Student: The target is a HicB-like antitoxin domain-containing protein from Moraxella, with this sequence: MLYPIAILKGGDKTAHGIFFPDVPNLASACDELQDIHKMALECLDVHFSGLVADGEEIPLPTNFDAHTQNSQFDGMMWAWVDVDLSKYDVKSHKINITLPNHLIAKIDEKVAAHKSLYKSRSNYLAQLAMADLA

The starting design is a 71-residue minibinder: MKRRRRVKIIGRMYYEGFVEELREEGLLGKLSEDELFERFAEFLDENTVNKPHDERYYRIVFKSFLEFLAQ

The two are predicted to dock like this:
């Protein structure tokens, strides 16, 4: 799963800031630019491991175009880190739900039209629920 | 009262530590947003290992803290 990071390059004697636009309540910093990718992955692993231990859901990446339009990150460097979420997803359960047929059809159309954002019907519903519950 | 260790990762436990510091000083709920920001910026300076000294870093992390409080 690809998570964007925003990097605020530090000055001569200061660390570089690392922000995670899709991950609430998380920020980090790094002394050396060449270590940013390693620090970002370590930071996400520590944070996601803590979420799993607390029985909380892992936040999923959302619309990256919205992040690039957020003036708070203007002039920052963008990078992506690939997080293997399979090690955190051990708590998923299959459930049966009943939805109106026209709603199911609309959801399936949206998933098919935005395959880079939505993995499946279930993933769409999980992302929407996470966005509202956050 | 324990002193907080300097950290590289700013997350929920870090924000909880700041809230507890305010509570112990009797300041919880008594600061304007500007006063709260100044206290939060001081907390960052005292409790994190090296960070940007750019106001943008402080403001983004402070906004994240305010979102944490609103939960």
């Amino acid at each position: 799963m690809l998570y964007p990071i925003a990097i605020l390059k530090g000055g001569d004697k200061t660390a570089h800031g690392i922000f995670f636009p899709d991950v609430p309540n998380l920020a980090s910093a790094c002394d050396e630019l060449q270590d940013i990718h390693k620090m970002a992955l370590e930071c996400l692993d520590v944070h996601f491991s803590g979420l799993v231990a607390d029985g909380e859901e892992i936040p999923l990446p959302t619309n990256f175009d919205a992040h690039t339009q957020n003036s708070q990150f203007d002039g920052m460097m963008w990078a992506w880190v690939d997080v293997d979420l399979s090690k955190y997803d051990v708590k998923s359960h299959k459930i049966n739900i009943t939805l109106p047929n026209h709603l199911i059809a609309k959801i399936d159309e949206k998933v098919a039209a935005h395959k880079s954002l939505y993995k499946s019907r279930s993933n769409y519903l999980a992302q929407l629920a996470m966005a509202d519950l956050a | 009262m324990k002193r907080r260790r300097r950290v590289k990762i700013i997350g929920r436990m870090y924000y909880e530590g700041f809230v507890e510091e305010l509570r112990e000083e009797g300041l919880l709920g008594k600061l304007s947003e500007d006063e709260l920001f100044e206290r939060f910026a001081e907390f960052l300076d005292e409790n994190t290992v090296n960070k940007p000294h750019d106001e943008r870093y402080y403001r983004i992390v402070f906004k994240s803290f305010l979102e944490f409080l609103a939960q």

Where do they meet?

Tutor: Every structure and outcome here is predicted, and none rests on a binding measurement. An early binder loop runs along the target's Ala27 and Ser28 and reaches Cys43 and Val46 on a target helix. A later loop, around binder positions 50 to 54, meets target residues 14 to 17 and Asp31. The binder's third helix lies against the target's Phe19 and the loop carrying Gln72 and Asp74.

Student: Each step modifies the best design so far, the parent. What does Arg56→Leu + Val61→Trp do in the third helix?

Tutor: It scores below the parent and is dropped. Arg56 hydrogen-bonds to the backbone of the target's Gln72 and Asp74, while Val61 only grazes its Phe19 and Ala27. Leucine cannot donate those bonds, and tryptophan may be too bulky, but the variant has no reliable placement to check either idea against.

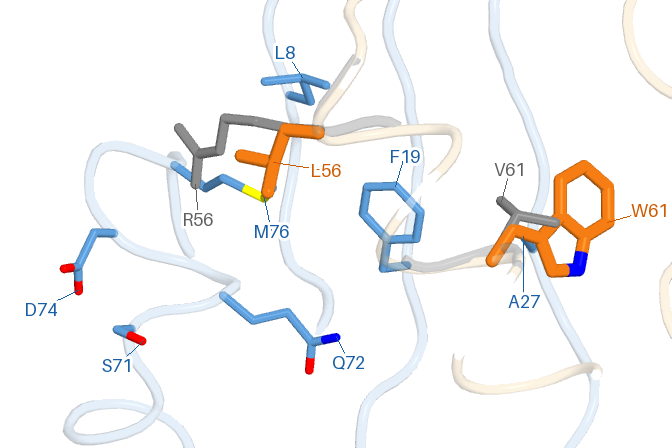
Arg56→Leu + Val61→Trp is overlaid on the parent's pose, with old side chains gray, new ones orange and target residues, including Phe19, Gln72 and Asp74, blue. These views use one predicted model apiece and draw its polar contacts as dashes; a bond that most other predictions lack is treated as absent in the text.

Student: How about Lys8→Asn, in the early loop?

Tutor: The modelled interface improves, and this becomes the parent. Asn8 keeps the backbone hydrogen bond that lysine makes to the target's Ser28 and also rests against Ala29. That is a small difference, and it may not be what accounts for the gain.

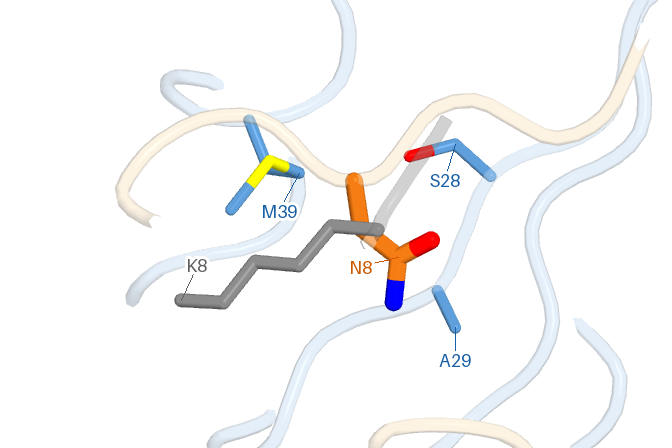
Lys8→Asn is shown beside the target's Ser28, Ala29 and Met39.

Student: And Ile10→Arg + Ser64→Thr, in the early loop and third helix?

Tutor: Predicted affinity decreases sharply, so neither is kept. In the parent, Ile10 pairs backbone to backbone with the target's Ala27, and Ser64 brushes its Asn25 and Leu26. The variant cannot be placed with confidence. A long, charged arginine might disturb the pairing, or branched threonine might suit the helix poorly.

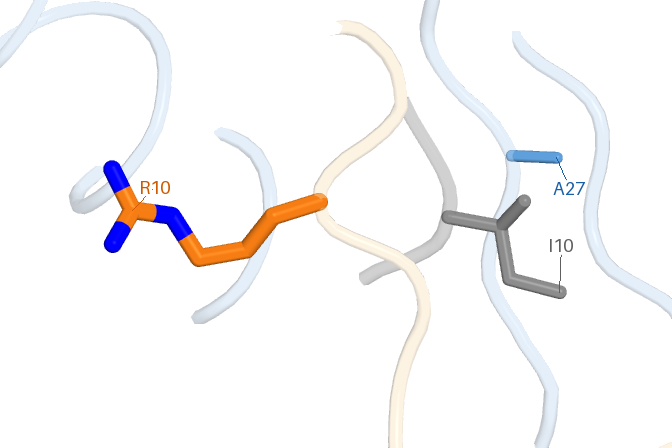
Ile10→Arg is laid onto the parent's pose next to the target's Ala27.

Student: What follows from Arg6→Lys + Asn8→Gln, both in the early loop?

Tutor: The prediction is about level, and the parent stays. Position 6 gives up a faint contact with the target's Met39. Gln8 loses the packing on the target's Ala29 but keeps the backbone bond to Ser28, which suggests that this packing is dispensable.

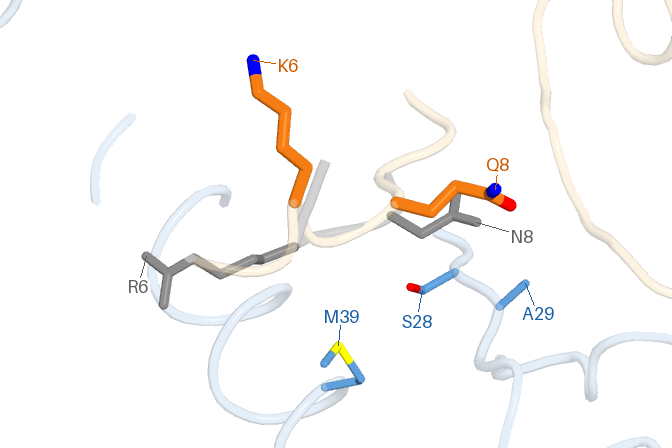
Arg6→Lys + Asn8→Gln appears with the target's Ser28, Ala29 and Met39.

Student: What about Arg56→Glu alone?

Tutor: It comes out far behind in the prediction, with no dependable bound arrangement. Arginine can donate hydrogen bonds to backbone carbonyls at the target's Gln72 and Asp74. Glutamate cannot, and it would bring negative charge near Asp74, so the loss probably reflects missing bonds, repulsion or both.

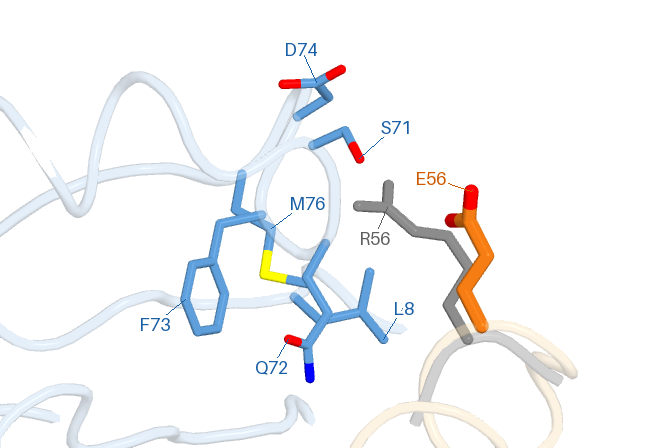
Arg56→Glu is superimposed on the parent's pose near the target's Leu8, Gln72 and Asp74.

Student: How does Glu at 9 with Phe at 57 fare, that is, Ile9→Glu + Tyr57→Phe?

Tutor: Predicted affinity increases greatly, and both changes carry forward. In the early loop, Glu9 retains isoleucine's contacts with the target's Cys43 and Val46, adds Leu26 and His47, and hydrogen-bonds to His47. In the third helix, Phe57 lacks the hydroxyl that bonds to the target's Ser28 backbone, but still covers Gly17 and Phe19 and now touches Ala29.

Elsewhere, binder Lys51 settles against target residues 13 to 15, while Asn8 and Pro52 shed some packing. Glutamate plausibly offers a stem for packing and a polar tip for histidine, but the credit cannot be divided between the changes.

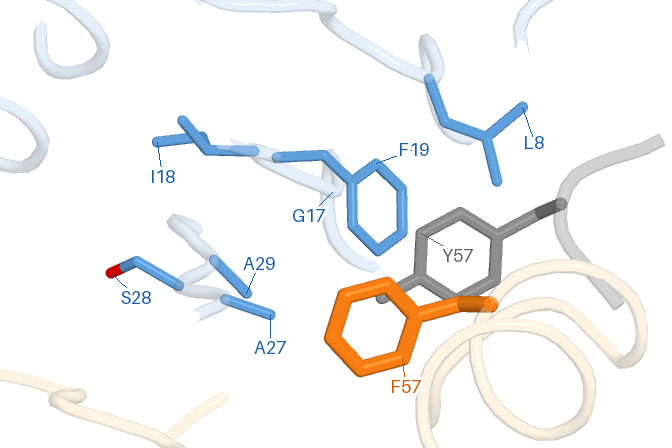
Tyr57→Phe is shown among the target's Gly17, Phe19, Ser28 and Ala29.

Student: What happens with Phe68→Met + Gln71→Leu, at the binder's C-terminal end?

Tutor: The pair is predicted to impair binding severely and is discarded. Both original residues only skim the target's Asn25, so the contacts do not explain why the variant finds no convincing position.

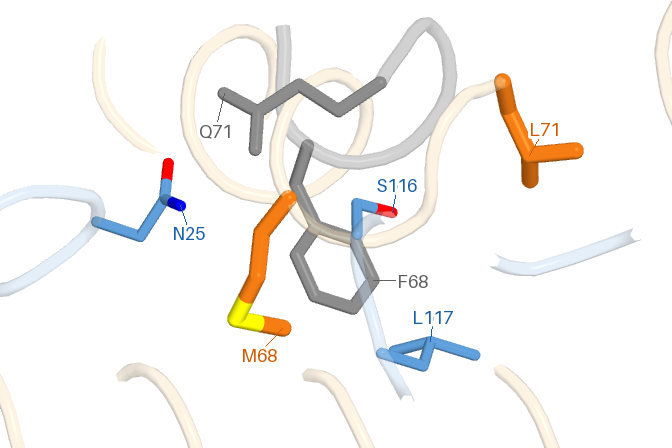
Phe68→Met + Gln71→Leu is overlaid on the parent's pose with the target's Asn25, Ser116 and Leu117.

Student: And Glu9→Phe + Ser64→Leu?

Tutor: This scores far below the parent. Phe9 still touches the target's Leu26, Cys43 and Val46 but loses His47, hydrogen bond included. Leu64 replaces serine's bond to the target's Asn25 with packing and a backbone bond. Binder Lys51 also leaves target residues 13 to 15, although Asn8, Tyr15 and Asn50 gain contacts. Losing the polar partner for His47 is a plausible cost, but leucine's bulk could contribute.

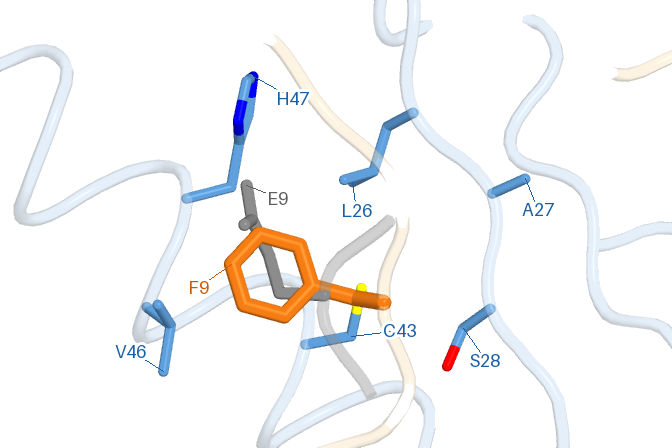
Glu9→Phe is drawn with the target's Leu26, Cys43, Val46 and His47.

Student: What of Asp54→Lys + Phe57→Ser, in the later loop and third helix?

Tutor: The modelled interface deteriorates badly, leaving the binder's placement uncertain. In the parent, Asp54 hydrogen-bonds to the target's Thr14, and Phe57 covers its Gly17, Phe19 and Ala29. Lysine reverses a charge and serine removes a broad nonpolar surface, so either could be responsible.

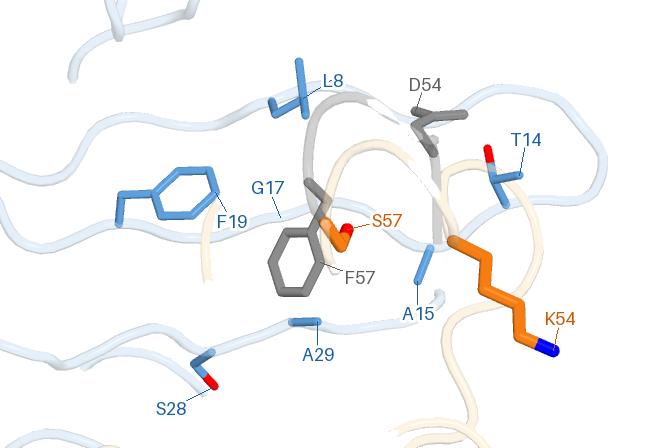
Asp54→Lys + Phe57→Ser is laid onto the parent's pose by the target's Thr14, Gly17, Phe19 and Ala29.

Student: Suppose the step is Ile10→Val + Glu16→Trp, the latter in the first helix.

Tutor: Predicted affinity decreases, so the parent stands. Val10 preserves both the backbone pairing and the packing with the target's Ala27. Position 16 shifts from the target's Leu117 to Ser116, and binder Glu9 loses its packing against His47. These modest shifts do not single out either change.

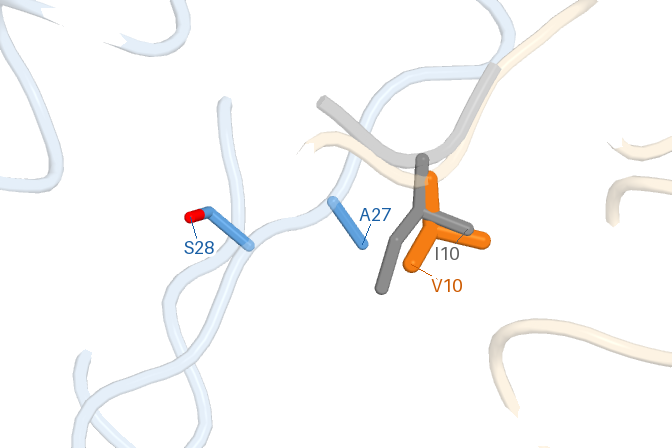
Ile10→Val appears beside the target's Ala27 and Ser28.

Student: Where does Glu16→Tyr + Lys63→Gln land?

Tutor: Far behind in the prediction, with no trustworthy pose. The parent's Glu16 leans on the target's Leu117, while Lys63, in the third helix, hardly reaches its Gln72. Both steps that put an aromatic ring at 16 lose ground, hinting at a poor fit, but each includes another change.

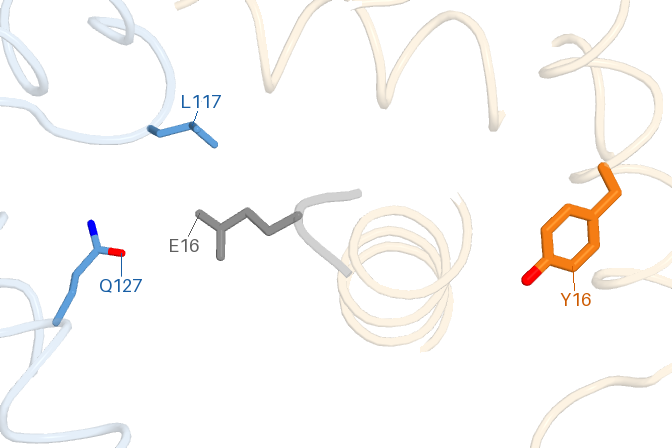
Glu16→Tyr is superimposed on the parent's pose near the target's Leu117 and Gln127.

Student: What does Asn50→Pro do in the later loop?

Tutor: It scores about even with the parent and is not adopted. Asn50 lies against the target's Ala29, whereas proline just grazes Asp31, and binder Lys51 loses contact with the target's Lys13. The loop seems to tolerate a more rigid residue here without benefiting.

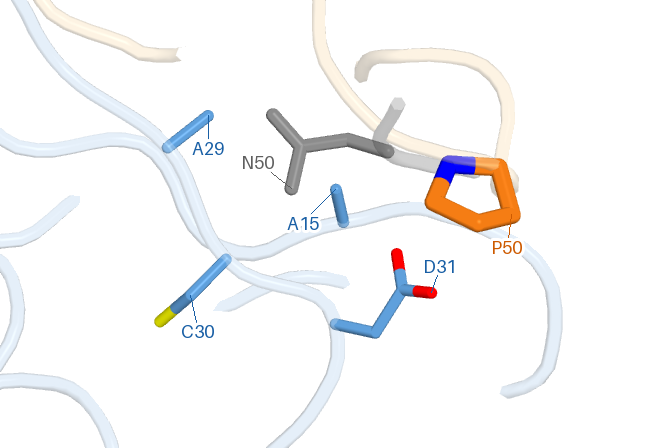
Asn50→Pro is shown with the target's Ala15, Ala29, Cys30 and Asp31.

Student: And Arg56→Glu again, on the present parent?

Tutor: It is again predicted to impair binding severely, and no clear pose emerges. Here Arg56 rests on the target's Leu8 as well as bonding to the Gln72 and Asp74 backbone. The contacts gained since the earlier attempt apparently cannot make up for swapping this donor for an acid.

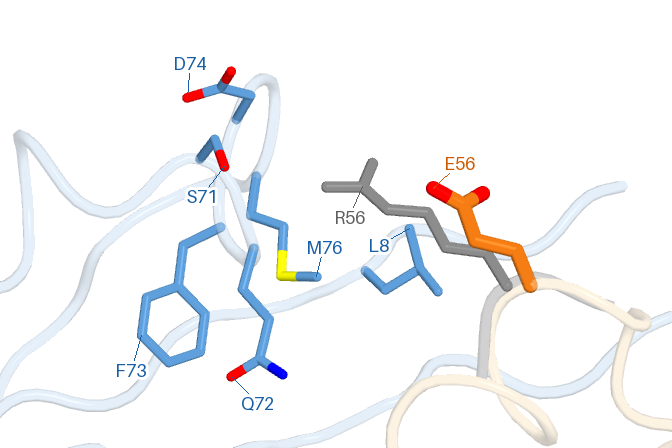
Arg56→Glu is overlaid on this parent's pose beside the target's Leu8, Gln72 and Asp74.

Student: How about His53→Phe + Ser64→Ala?

Tutor: It comes out ahead in the prediction and becomes the parent. In the later loop, histidine only brushes the target's Thr14, Ala15 and Ala29, whereas Phe53 packs against both alanines. Ala64 trades a hydrogen bond to the target's Asn25 for packing. Binder Asn8 and Tyr15 gain bonds to the target backbone at Ala29 and Asn25 respectively, and Lys51 forms a salt bridge with the target's Glu32. A nonpolar ring likely suits those methyl groups, and alanine favors helices, so either change may help.

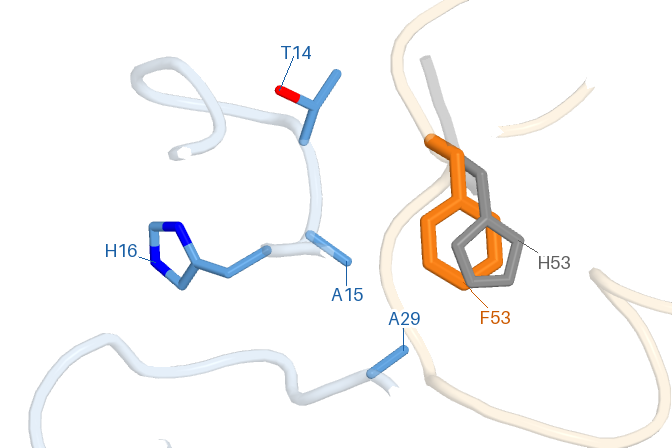
His53→Phe is drawn near the target's Thr14, Ala15, His16 and Ala29.

Student: What comes of Lys51→Arg, in the same loop?

Tutor: Predicted affinity is essentially unchanged, so lysine stays. Both residues lie along target residues 13 to 15 and Asp31 and form the salt bridge to Glu32. Arginine bonds to the target backbone at Asp12 instead of Asp31, while binder Asn8 switches a bond from the target's Ala29 to Glu42. Either long, positive side chain seems to serve.

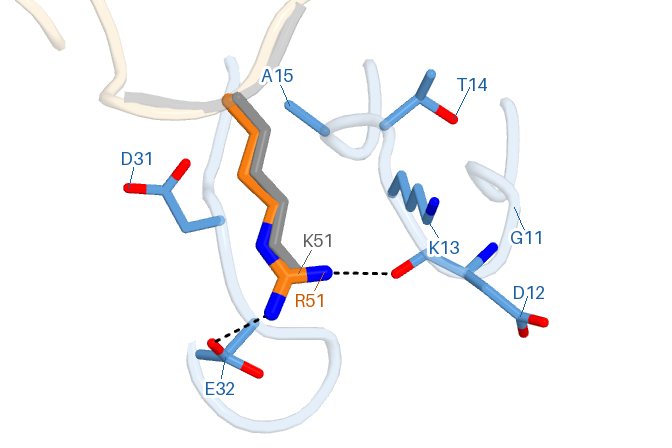
Lys51→Arg appears among the target's Asp12, Lys13, Asp31 and Glu32.

Student: And Arg6→Tyr + Asn8→Arg?

Tutor: The two designs roughly tie in the prediction, and the parent is retained. Arg6 has no stable partner, and Tyr6 scarcely reaches the target's Asp31. Arg8 keeps the backbone bond to the target's Ser28, exchanging a bond to Ala29 for packing on Met39. Other packing is both gained and lost. Every residue tried at 8 makes that Ser28 bond, which may explain the tolerance.

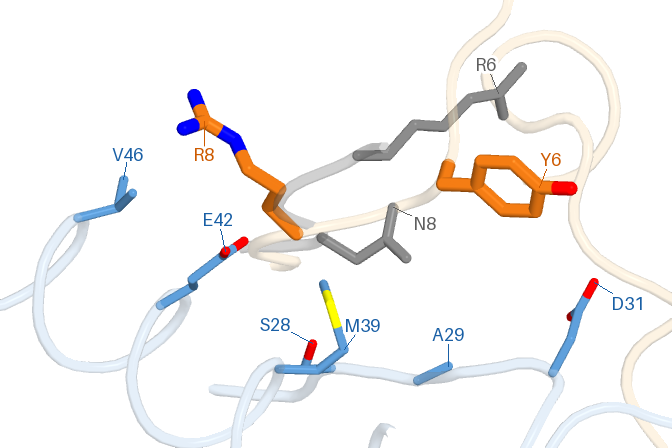
Arg6→Tyr + Asn8→Arg is shown with the target's Ser28, Ala29, Asp31 and Met39.

Student: What about Tyr15→Arg + Val49→Pro, in the first helix and later loop?

Tutor: The modelled interface deteriorates, and the pair is set aside. Arg15 maintains tyrosine's bond to the target's Asn25 backbone and adds packing there. Val49, however, nestles against the target's Ala15, Ala29, Cys30 and Asp31, while proline only skims Asp31. Binder Asn50 and Lys51 also lose hydrogen bonds to Asp31, though Asn50 picks up Ala29. Proline probably distorts the loop, but its effect is not isolated.

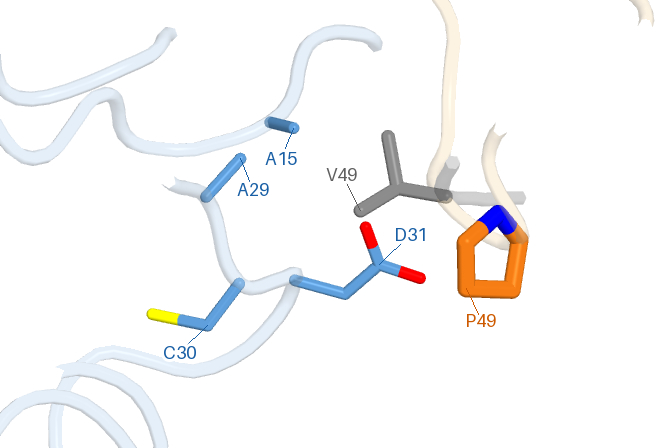
Val49→Pro is drawn beside the target's Ala15, Ala29, Cys30 and Asp31.

Student: Which design is best overall?

Tutor: The one carrying Lys8→Asn + Ile9→Glu + His53→Phe + Tyr57→Phe + Ser64→Ala. It scores far above the start, and its interface is confidently predicted.

Its sequence is: MKRRRRVNEIGRMYYEGFVEELREEGLLGKLSEDELFERFAEFLDENTVNKPFDERFYRIVFKAFLEFLAQ

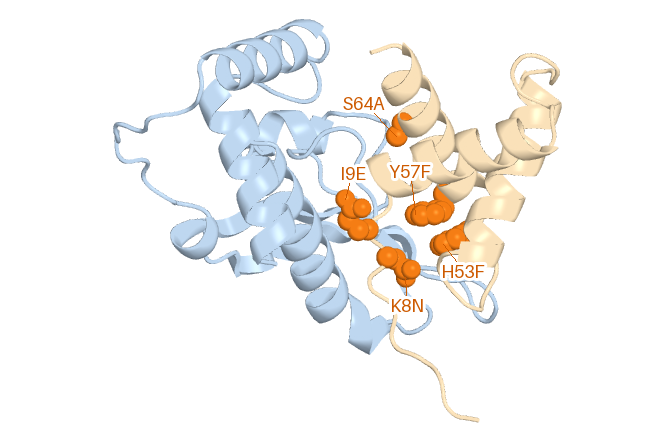
The whole final complex is shown with the target pale blue, the binder pale orange and side chains that differ from the start as orange spheres.

Student: So what does this target want from a binder?

Tutor: The predictions favor an early loop whose backbone bonds to the target's Ala27 and Ser28, with glutamate at 9 lying against Cys43 and Val46 and bonding to His47. In the later loop, they favor valine at 49, a long positive residue at 51 facing the target's Glu32, and phenylalanine at 53 over its Ala15 and Ala29. In the third helix, they favor arginine at 56 for the target's Gln72 and Asp74 backbone, phenylalanine at 57 on its Gly17 and Phe19, and a small residue at 64.

The clearest thing to avoid is glutamate at 56. Arginine at 10, an aromatic residue at 9 or 16, proline at 49, lysine at 54, serine at 57 and replacing Phe68 and Gln71 also look risky. Those warnings, like the preferences at 9, 49, 53, 57 and 64, come from paired changes and are less certain. Positions 6, 8 and 50 appear to leave room for variation.